Side-chain changes in a minibinder against a bacterial nuclear transport factor 2 family protein

A phenylalanine projects from a helix of the target, a bacterial nuclear transport factor 2 family protein, into a site lined with nonpolar side chains and bordered by charged ones. A helical minibinder of 68 residues is modelled across this surface. All structures and outcomes described here come from computation, and none has been measured experimentally.

Target sequence: MTMTRKEAPQWLLDFWKEIDNKTFGKGFDCFAEDATCHLGIAAWKGREAIRENLRAFIDTGFTAHHDVLEYWDGGSLKIFRGIVTMTPDDPAKPVVKPVMTHFFYMDEANPEQVRSWIGSVGPIAF

Starting binder sequence: MTEREKEQKKLKRAIRALVPLVLSMSPEEVTPELIKEVEELAERLEKAGMPSKTRKVVRIILELLRAQ

Backbone model:
């Protein structure tokens, strides 16, 4: 498998905008209906579970902004790195900018959809 | 501020700290002590009358912790 560095594709940016703008809409259509997600100890199965659990977590009191700084496309695997800026609703708490790394394993039957999302974010300390 | 309102404020702060931790921690960091702390947090949320959305987040986190 050959990995090629590319500009972040629009569908990836649209997905992150759903989280950043707290809209949680059709940008999640990049996931297969039965996709899985692992972030830290969070583990969810299903596009709807991923959407709704992320919404629930974000709604606890912070705003995210995802900057994709590096994107590599290997076809069946896409890897991207960057920074997520996390701004607590409480203005007395600091803004933090942890690094992030995400692996999107594409679906074999429908290679335009993500089958498995494995991500790493951190460290995070408010 | 009432005692209930003071408790609700403390609970909101605890949840805000817990969510980013769950998203960044490794399975090895899950301990029986942490699970018990979050169980107690869930009970305190009920007693303080916190919104159902807030209680649901803590229950989701408990399920994740217990699955490790």
């Amino acid at each position: 498998m050959t990995m090629t560095r590319k500009e972040a594709p629009q569908w990836l940016l649209d997905f992150w905008k759903e989280i950043d703008n707290k809209t949680f809409g059709k940008g999640f259509d990049c996931f297969a209906e039965d996709a899985t997600c692992h972030l830290g100890i969070a583990a969810w199965k299903g596009r709807e579970a991923i959407r709704e659990n992320l919404r629930a977590f974000i709604d606890t009191g912070f705003t995210a902004h995802h900057d994709v700084l590096e994107y590599w496309d290997g076809g069946s695997l896409k890897i991207f790195r960057g920074i997520v800026t996390m701004t607590p609703d409480d203005p007395a708490k600091p803004v933090v900018k942890p690094v992030m790394t995400h692996f999107f394993y594409m679906d074999e039957a429908n290679p335009e959809q993500v089958r498995s999302w494995i991500g790493s974010v951190g460290p995070i300390a408010f | 501020m009432t005692e209930r309102e003071k408790e609700q404020k403390k609970l909101k702060r605890a949840i805000r700290a817990l969510v980013p931790l769950v998203l960044s921690m490794s399975p090895e960091e899950v301990t029986p002590e942490l699970i018990k702390e979050v169980e107690e947090l869930a009970e305190r949320l009920e007693k303080a009358g916190m919104p159902s959305k807030t209680r649901k987040v803590v229950r989701i986190i408990l399920e994740l912790l217990r699955a490790q």

In the starting model, the binder's first helix lays Val19, Val22 and Leu23 against that phenylalanine, Phe57, while its third helix adds Val57, Ile60 and Ile61. The binder also makes backbone hydrogen bonds to the target loop containing Gly40 and Ile41. Each mutant is built on the running best, initially the starting design. Residues belong to the binder unless assigned to the target.

1. The first mutant changes Ile15 to Tyr and Ser24 to Tyr in the first helix, and Leu65 to Trp in the third. Next to the running best, it is predicted to bind far worse. The original residues rest on the target's Thr60, Ile124 and Ile41, respectively, but the mutant cannot be placed reliably. The aromatic rings may be too bulky, although no single change can be blamed.

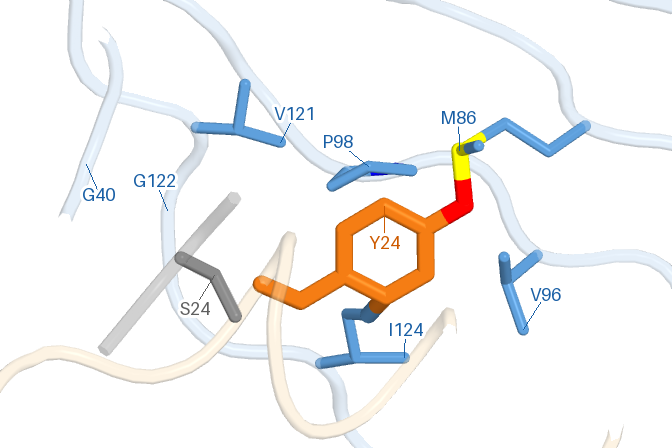
Ser24 to Tyr near the target's Met86, Val121 and Ile124, with the old side chain in gray, the new one in orange and target residues in blue. In every panel, a dashed line is a polar contact in that particular model; the discussion ignores those that don't recur across predictions.

2. Against the running best, changing Arg13 to Asp, Arg16 to Gln and Ala17 to Lys in the first helix is predicted to give a better binder. Arg13 holds a positive charge near the target's Lys93, whereas Asp13 forms a salt bridge with it. Gln16 replaces glancing contacts with a hydrogen bond to the backbone of target Thr60, and Lys17 just reaches target Phe126. Turning repulsion into attraction plausibly helps, though its effect is not isolated. All three changes are carried forward.

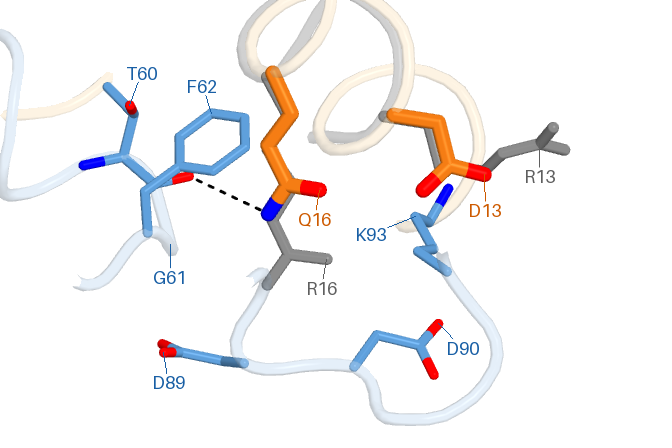
Arg16 to Gln and Arg13 to Asp, with the target's Thr60, Gly61, Asp90 and Lys93.

3. Changing Leu23 to Asn, Leu65 to Tyr and Gln68 to Glu is predicted to reduce affinity sharply compared with the running best. Leu23 lies against the target's Leu39 and Phe57, and the other two against its Ile41. The mutant has no dependable bound arrangement, perhaps because more polar groups are costly to bury against these side chains.

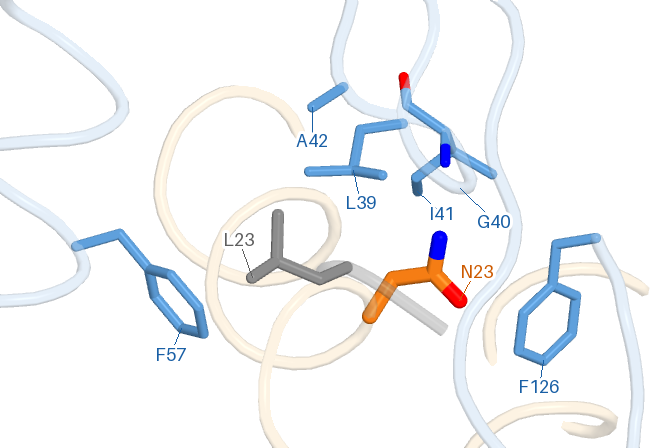
Leu23 to Asn, with the target's Leu39, Gly40 and Phe57.

4. The mutant with Val22 to Ala, Pro27 to Met and Ile60 to Leu binds worse, according to the prediction. Ala22 keeps its backbone hydrogen bond to target Ile41 but no longer reaches target Phe57, which Leu60 still contacts. Met27, like the proline, only grazes the target. The losses of the Gln16 and Met25 hydrogen bonds, to the target's Thr60 and Ile41, may contribute.

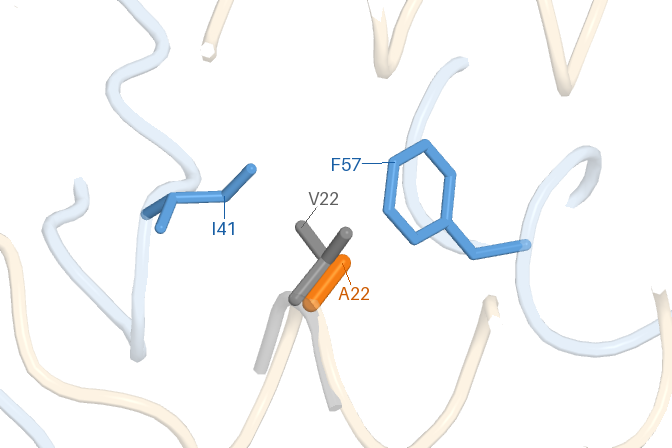
Val22 to Ala, with the target's Ile41 and Phe57.

5. Next to the running best, the Val22 to Lys mutant is predicted to bind far worse. Valine sits against the target's Ile41 and Phe57, and with lysine no credible complex emerges. This lone change suggests that the nonpolar space cannot accommodate a long, charged side chain.

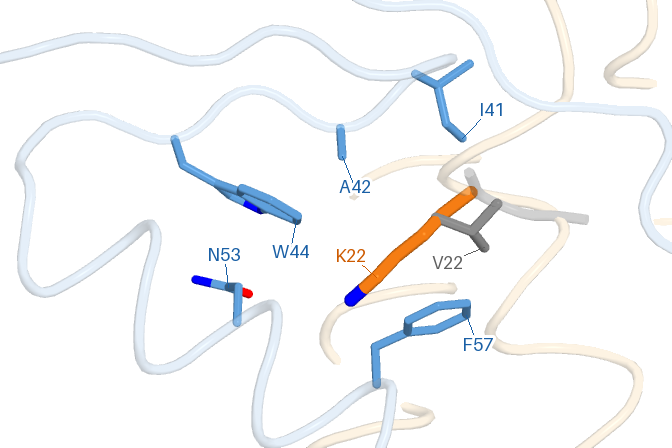
Val22 to Lys, with the target's Ile41, Trp44 and Phe57.

6. Against the running best, changing Gln16, Val22 and Met25 each to Tyr is predicted to leave a much poorer binder. Gln16 bonds to the target backbone at Thr60, and the other two at Ile41, but the mutant's position on the target is uncertain. Large rings may prevent the close approach these hydrogen bonds require.

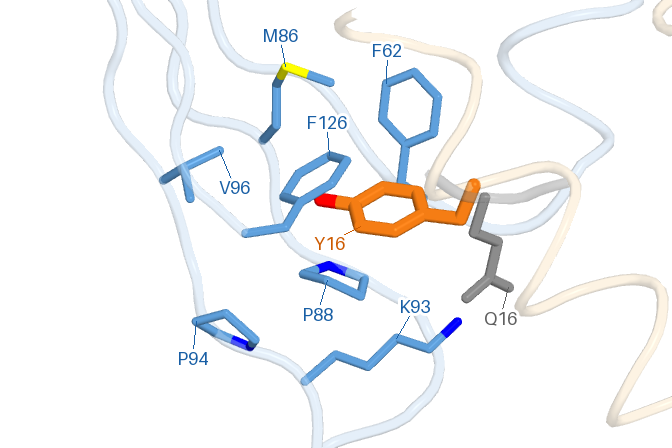
Gln16 to Tyr, with the target's Phe62, Pro88 and Lys93.

7. Lys10 to Ala, compared with the running best, is predicted to preserve affinity. Neither residue makes a lasting target contact from this early part of the first helix, which probably explains the indifference. The change is not retained.

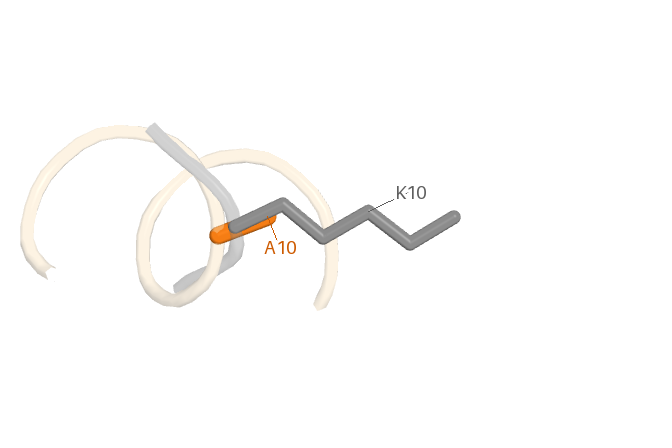
Lys10 to Ala, with no target residue close enough to be drawn.

8. The Ser26 to Pro mutant is expected to bind about as well as the running best. Both residues merely brush target Ile41 from the loop after the first helix. Val30 and Gln68 lose their packing on that isoleucine at no evident cost, and Ser26 stays.

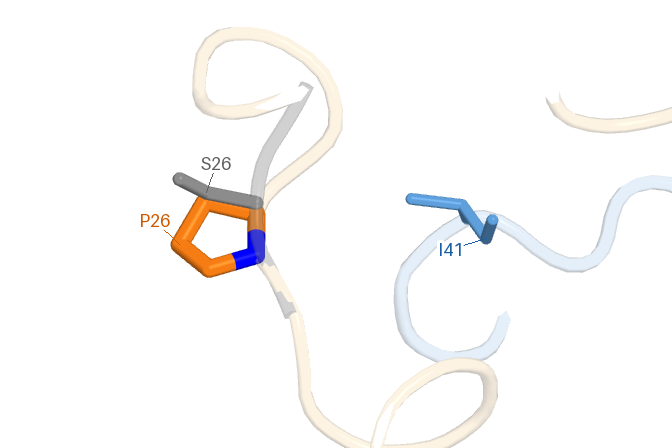
Ser26 to Pro, with the target's Ile41.

9. Next to the running best, the Pro20 to Phe mutant is predicted to bind better. Proline contacts the target's Met86, Ile124 and Phe126; phenylalanine exchanges Ile124 for Phe62 in that group, and Gln16 gains a hydrogen bond to the backbone of target Gly61. The ring probably fills this partly aromatic patch more fully, and removing proline may also steady the first helix. Phe20 is carried forward.

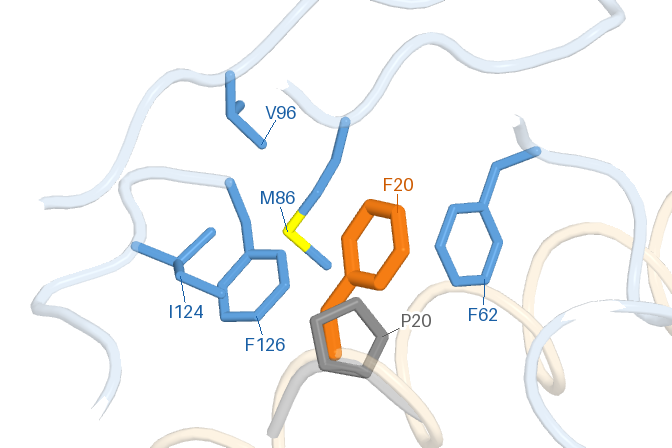
Pro20 to Phe, with the target's Phe62, Met86, Ile124 and Phe126.

10. Against the running best, changing Gln16 to Val, Met25 to Asn and Lys53 to Arg is predicted to leave a poorer binder. Val16 touches the target's Thr60 and Gly61, but its side chain cannot hydrogen-bond to them. Asn25 gives up packing on target Ile41, and Arg53, in the third helix, loses lysine's salt bridge to target Asp59. Any of these losses could matter.

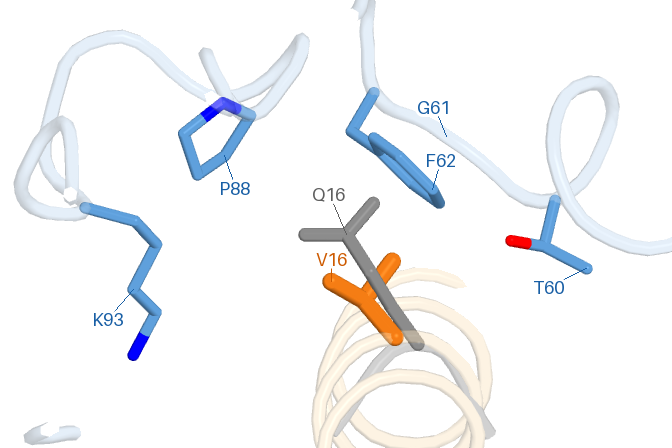
Gln16 to Val, with the target's Thr60, Gly61 and Phe62.

11. Changing Glu3 to Pro, Val22 to Ala and Leu34 to Phe is predicted to preserve the affinity of the running best. Positions 3 and 34 have no stable target contact before or after. Ala22 here keeps valine's contacts with the target's Ile41 and Phe57, suggesting that a methyl group can suffice. None of the changes is kept.

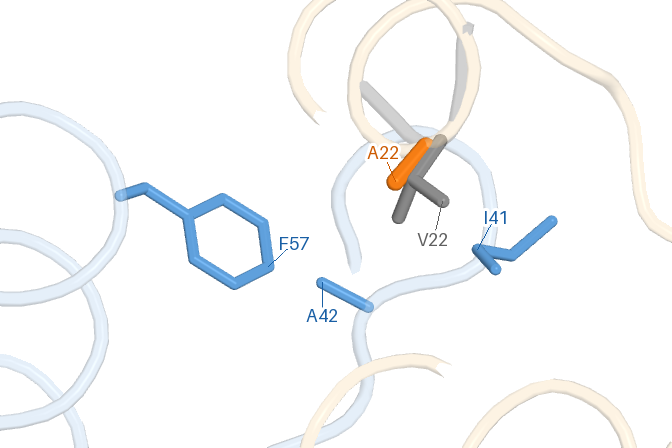
Val22 to Ala, with the target's Ile41, Ala42 and Phe57.

12. The mutant with Val22 to Ala, Thr54 to Tyr and Val57 to Ala is expected to bind better than the running best. Ala22 again retains valine's contacts. In the third helix, Tyr54 newly reaches target Thr60, while Ala57 largely withdraws from the target's Ala56, Phe57 and Thr60. Phe20 gains target Val96 and Lys53 bonds to the backbone of target Asp59, although Gln16 and Leu23 lose their hydrogen bonds. The smaller residues may let the helices settle differently as tyrosine extends the interface. All three changes are carried forward.

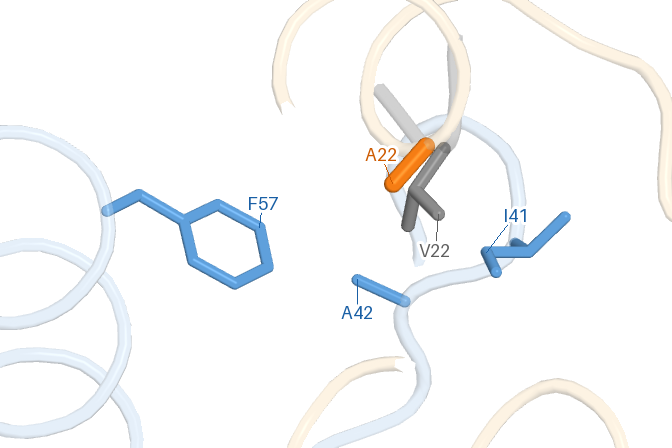
Val22 to Ala, beside the target's Ile41, Ala42 and Phe57.

13. Next to the running best, the mutant with Ala22 to Met, Leu23 to Gln and Lys53 to Tyr is predicted to bind far worse. Ala22 and Leu23 both touch target Phe57, and Lys53 bonds to target Asp59, but the mutant finds no convincing placement. Crowding at position 22 and buried polarity at 23 are plausible causes.

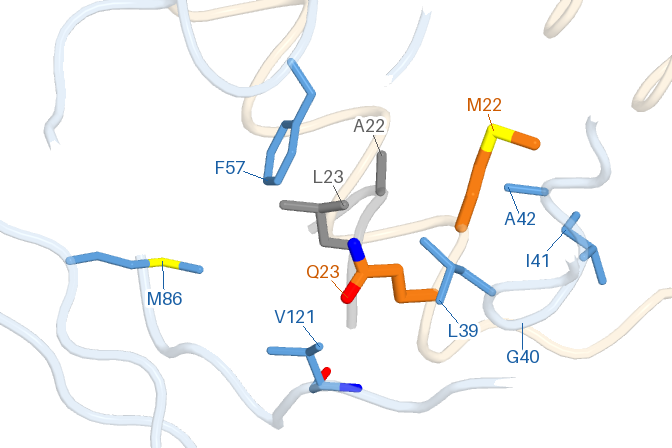
Ala22 to Met and Leu23 to Gln, with the target's Leu39, Ile41 and Phe57.

14. Against the running best, changing Ile15 to Arg, Lys53 to Arg and Ile60 to Leu is predicted to give a poorer binder. Arg15 still rests on target Thr60, but Arg53 loses the bond to target Asp59, and Leu60 keeps target Asn53 while leaving target Phe57. Ala22 also leaves that ring, and Tyr54 parts from target Thr60. New hydrogen bonds from Gln16 apparently fail to offset the looser packing.

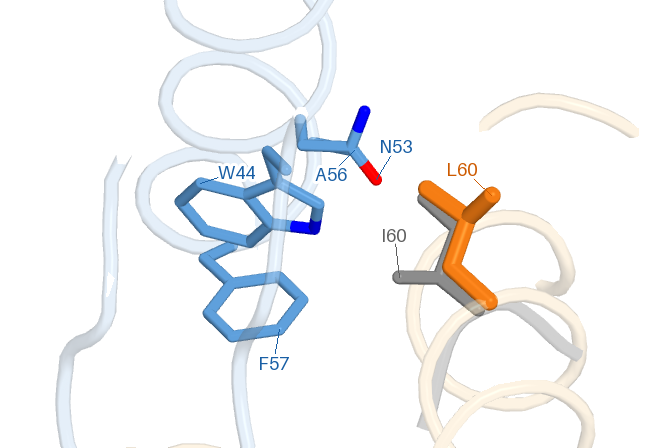
Ile60 to Leu, with the target's Trp44, Asn53 and Phe57.

15. Changing Leu23 to Ala, Ile60 to Glu and Ile61 to Met is predicted to reduce affinity greatly compared with the running best. All three original residues press on target Phe57, and none of their replacements does. Ala23 gains backbone bonds to the target's Gly40 and Val121, Glu60 skims its Asn53, and Met61 shifts to its Ala42. Lost packing around the phenylalanine is the likely cost, even though Phe20 now reaches it.

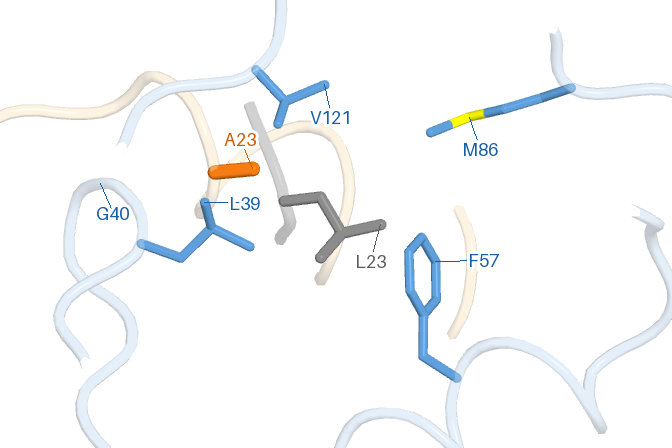
Leu23 to Ala, with the target's Leu39, Gly40, Phe57 and Val121.

16. The mutant with Phe20 to Asn, Ala22 to Ile and Leu64 to Gln binds worse than the running best, as modelled. Asn20 loses the target's Phe62, Met86 and Val96, while Ile22 preserves alanine's contacts. Gln64 bonds to the backbone of target Ala43 but gives up the target's Ile41 and Trp44. Reduced nonpolar contact at positions 20 and 64 may explain the decline.

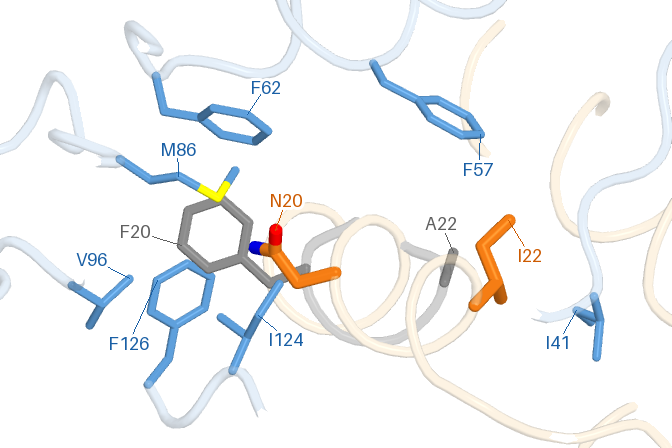
Ala22 to Ile and Phe20 to Asn, with the target's Ile41, Phe57, Phe62 and Met86.

17. Next to the running best, the mutant with Leu23 to Pro, Pro27 to Met and Gln68 to Tyr is predicted to bind worse. Pro23 gains backbone contacts with the target's Gly40 and Val121, but both it and Ala22 lose target Phe57. Met27 makes no persistent contact, and Tyr68 adds packing on target Ile41. Withdrawal from the phenylalanine, with the loss of the Lys53 hydrogen bond, seems to outweigh the gains.

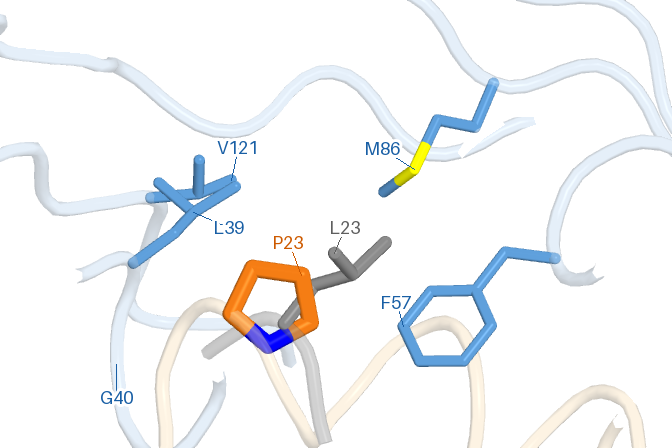
Leu23 to Pro, with the target's Leu39, Phe57 and Val121.

The best design overall is mutant 12, which is predicted to bind far better than the starting design and has a confidently modelled interface. It carries Arg13 to Asp, Arg16 to Gln, Ala17 to Lys, Pro20 to Phe, Val22 to Ala, Thr54 to Tyr and Val57 to Ala.

Final binder sequence: MTEREKEQKKLKDAIQKLVFLALSMSPEEVTPELIKEVEELAERLEKAGMPSKYRKAVRIILELLRAQ

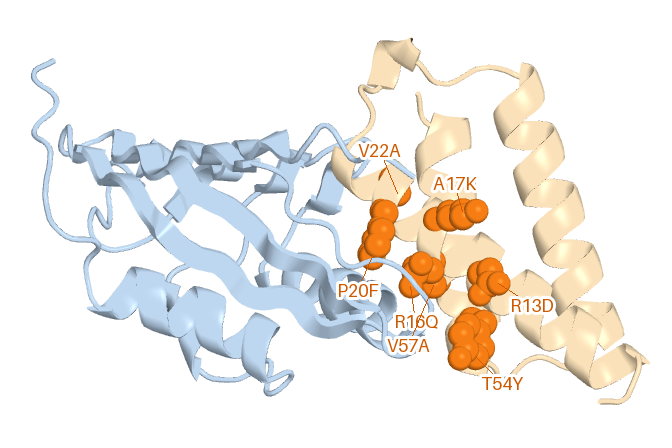
The whole final complex, with the target in pale blue, the binder in pale orange and the side chains that differ from the start as orange spheres.

The predictions favor a binder that surrounds target Phe57 with aliphatic side chains at positions 19, 22, 23, 60 and 61, and covers target Ile41 with Met25, Leu64 and Leu65. Position 22 suits alanine or valine, with its backbone bonded to that isoleucine. Phenylalanine at position 20, facing the target's Phe62, Met86, Val96 and Phe126, is the only gain traced to a single change.

At the rim, the predictions favor Asp13 opposite target Lys93, Lys53 near target Asp59, and Tyr54 on target Thr60 together with Ala57, although these preferences rest on combined changes. They disfavor lysine at position 22 and, less directly, other long or bulky residues there, polar or shortened replacements for Leu23, polar groups at 20, 60 and 64, and large aromatics at 65. Extra hydrogen bonds are not expected to repay the loss of nonpolar packing at the centre of the site.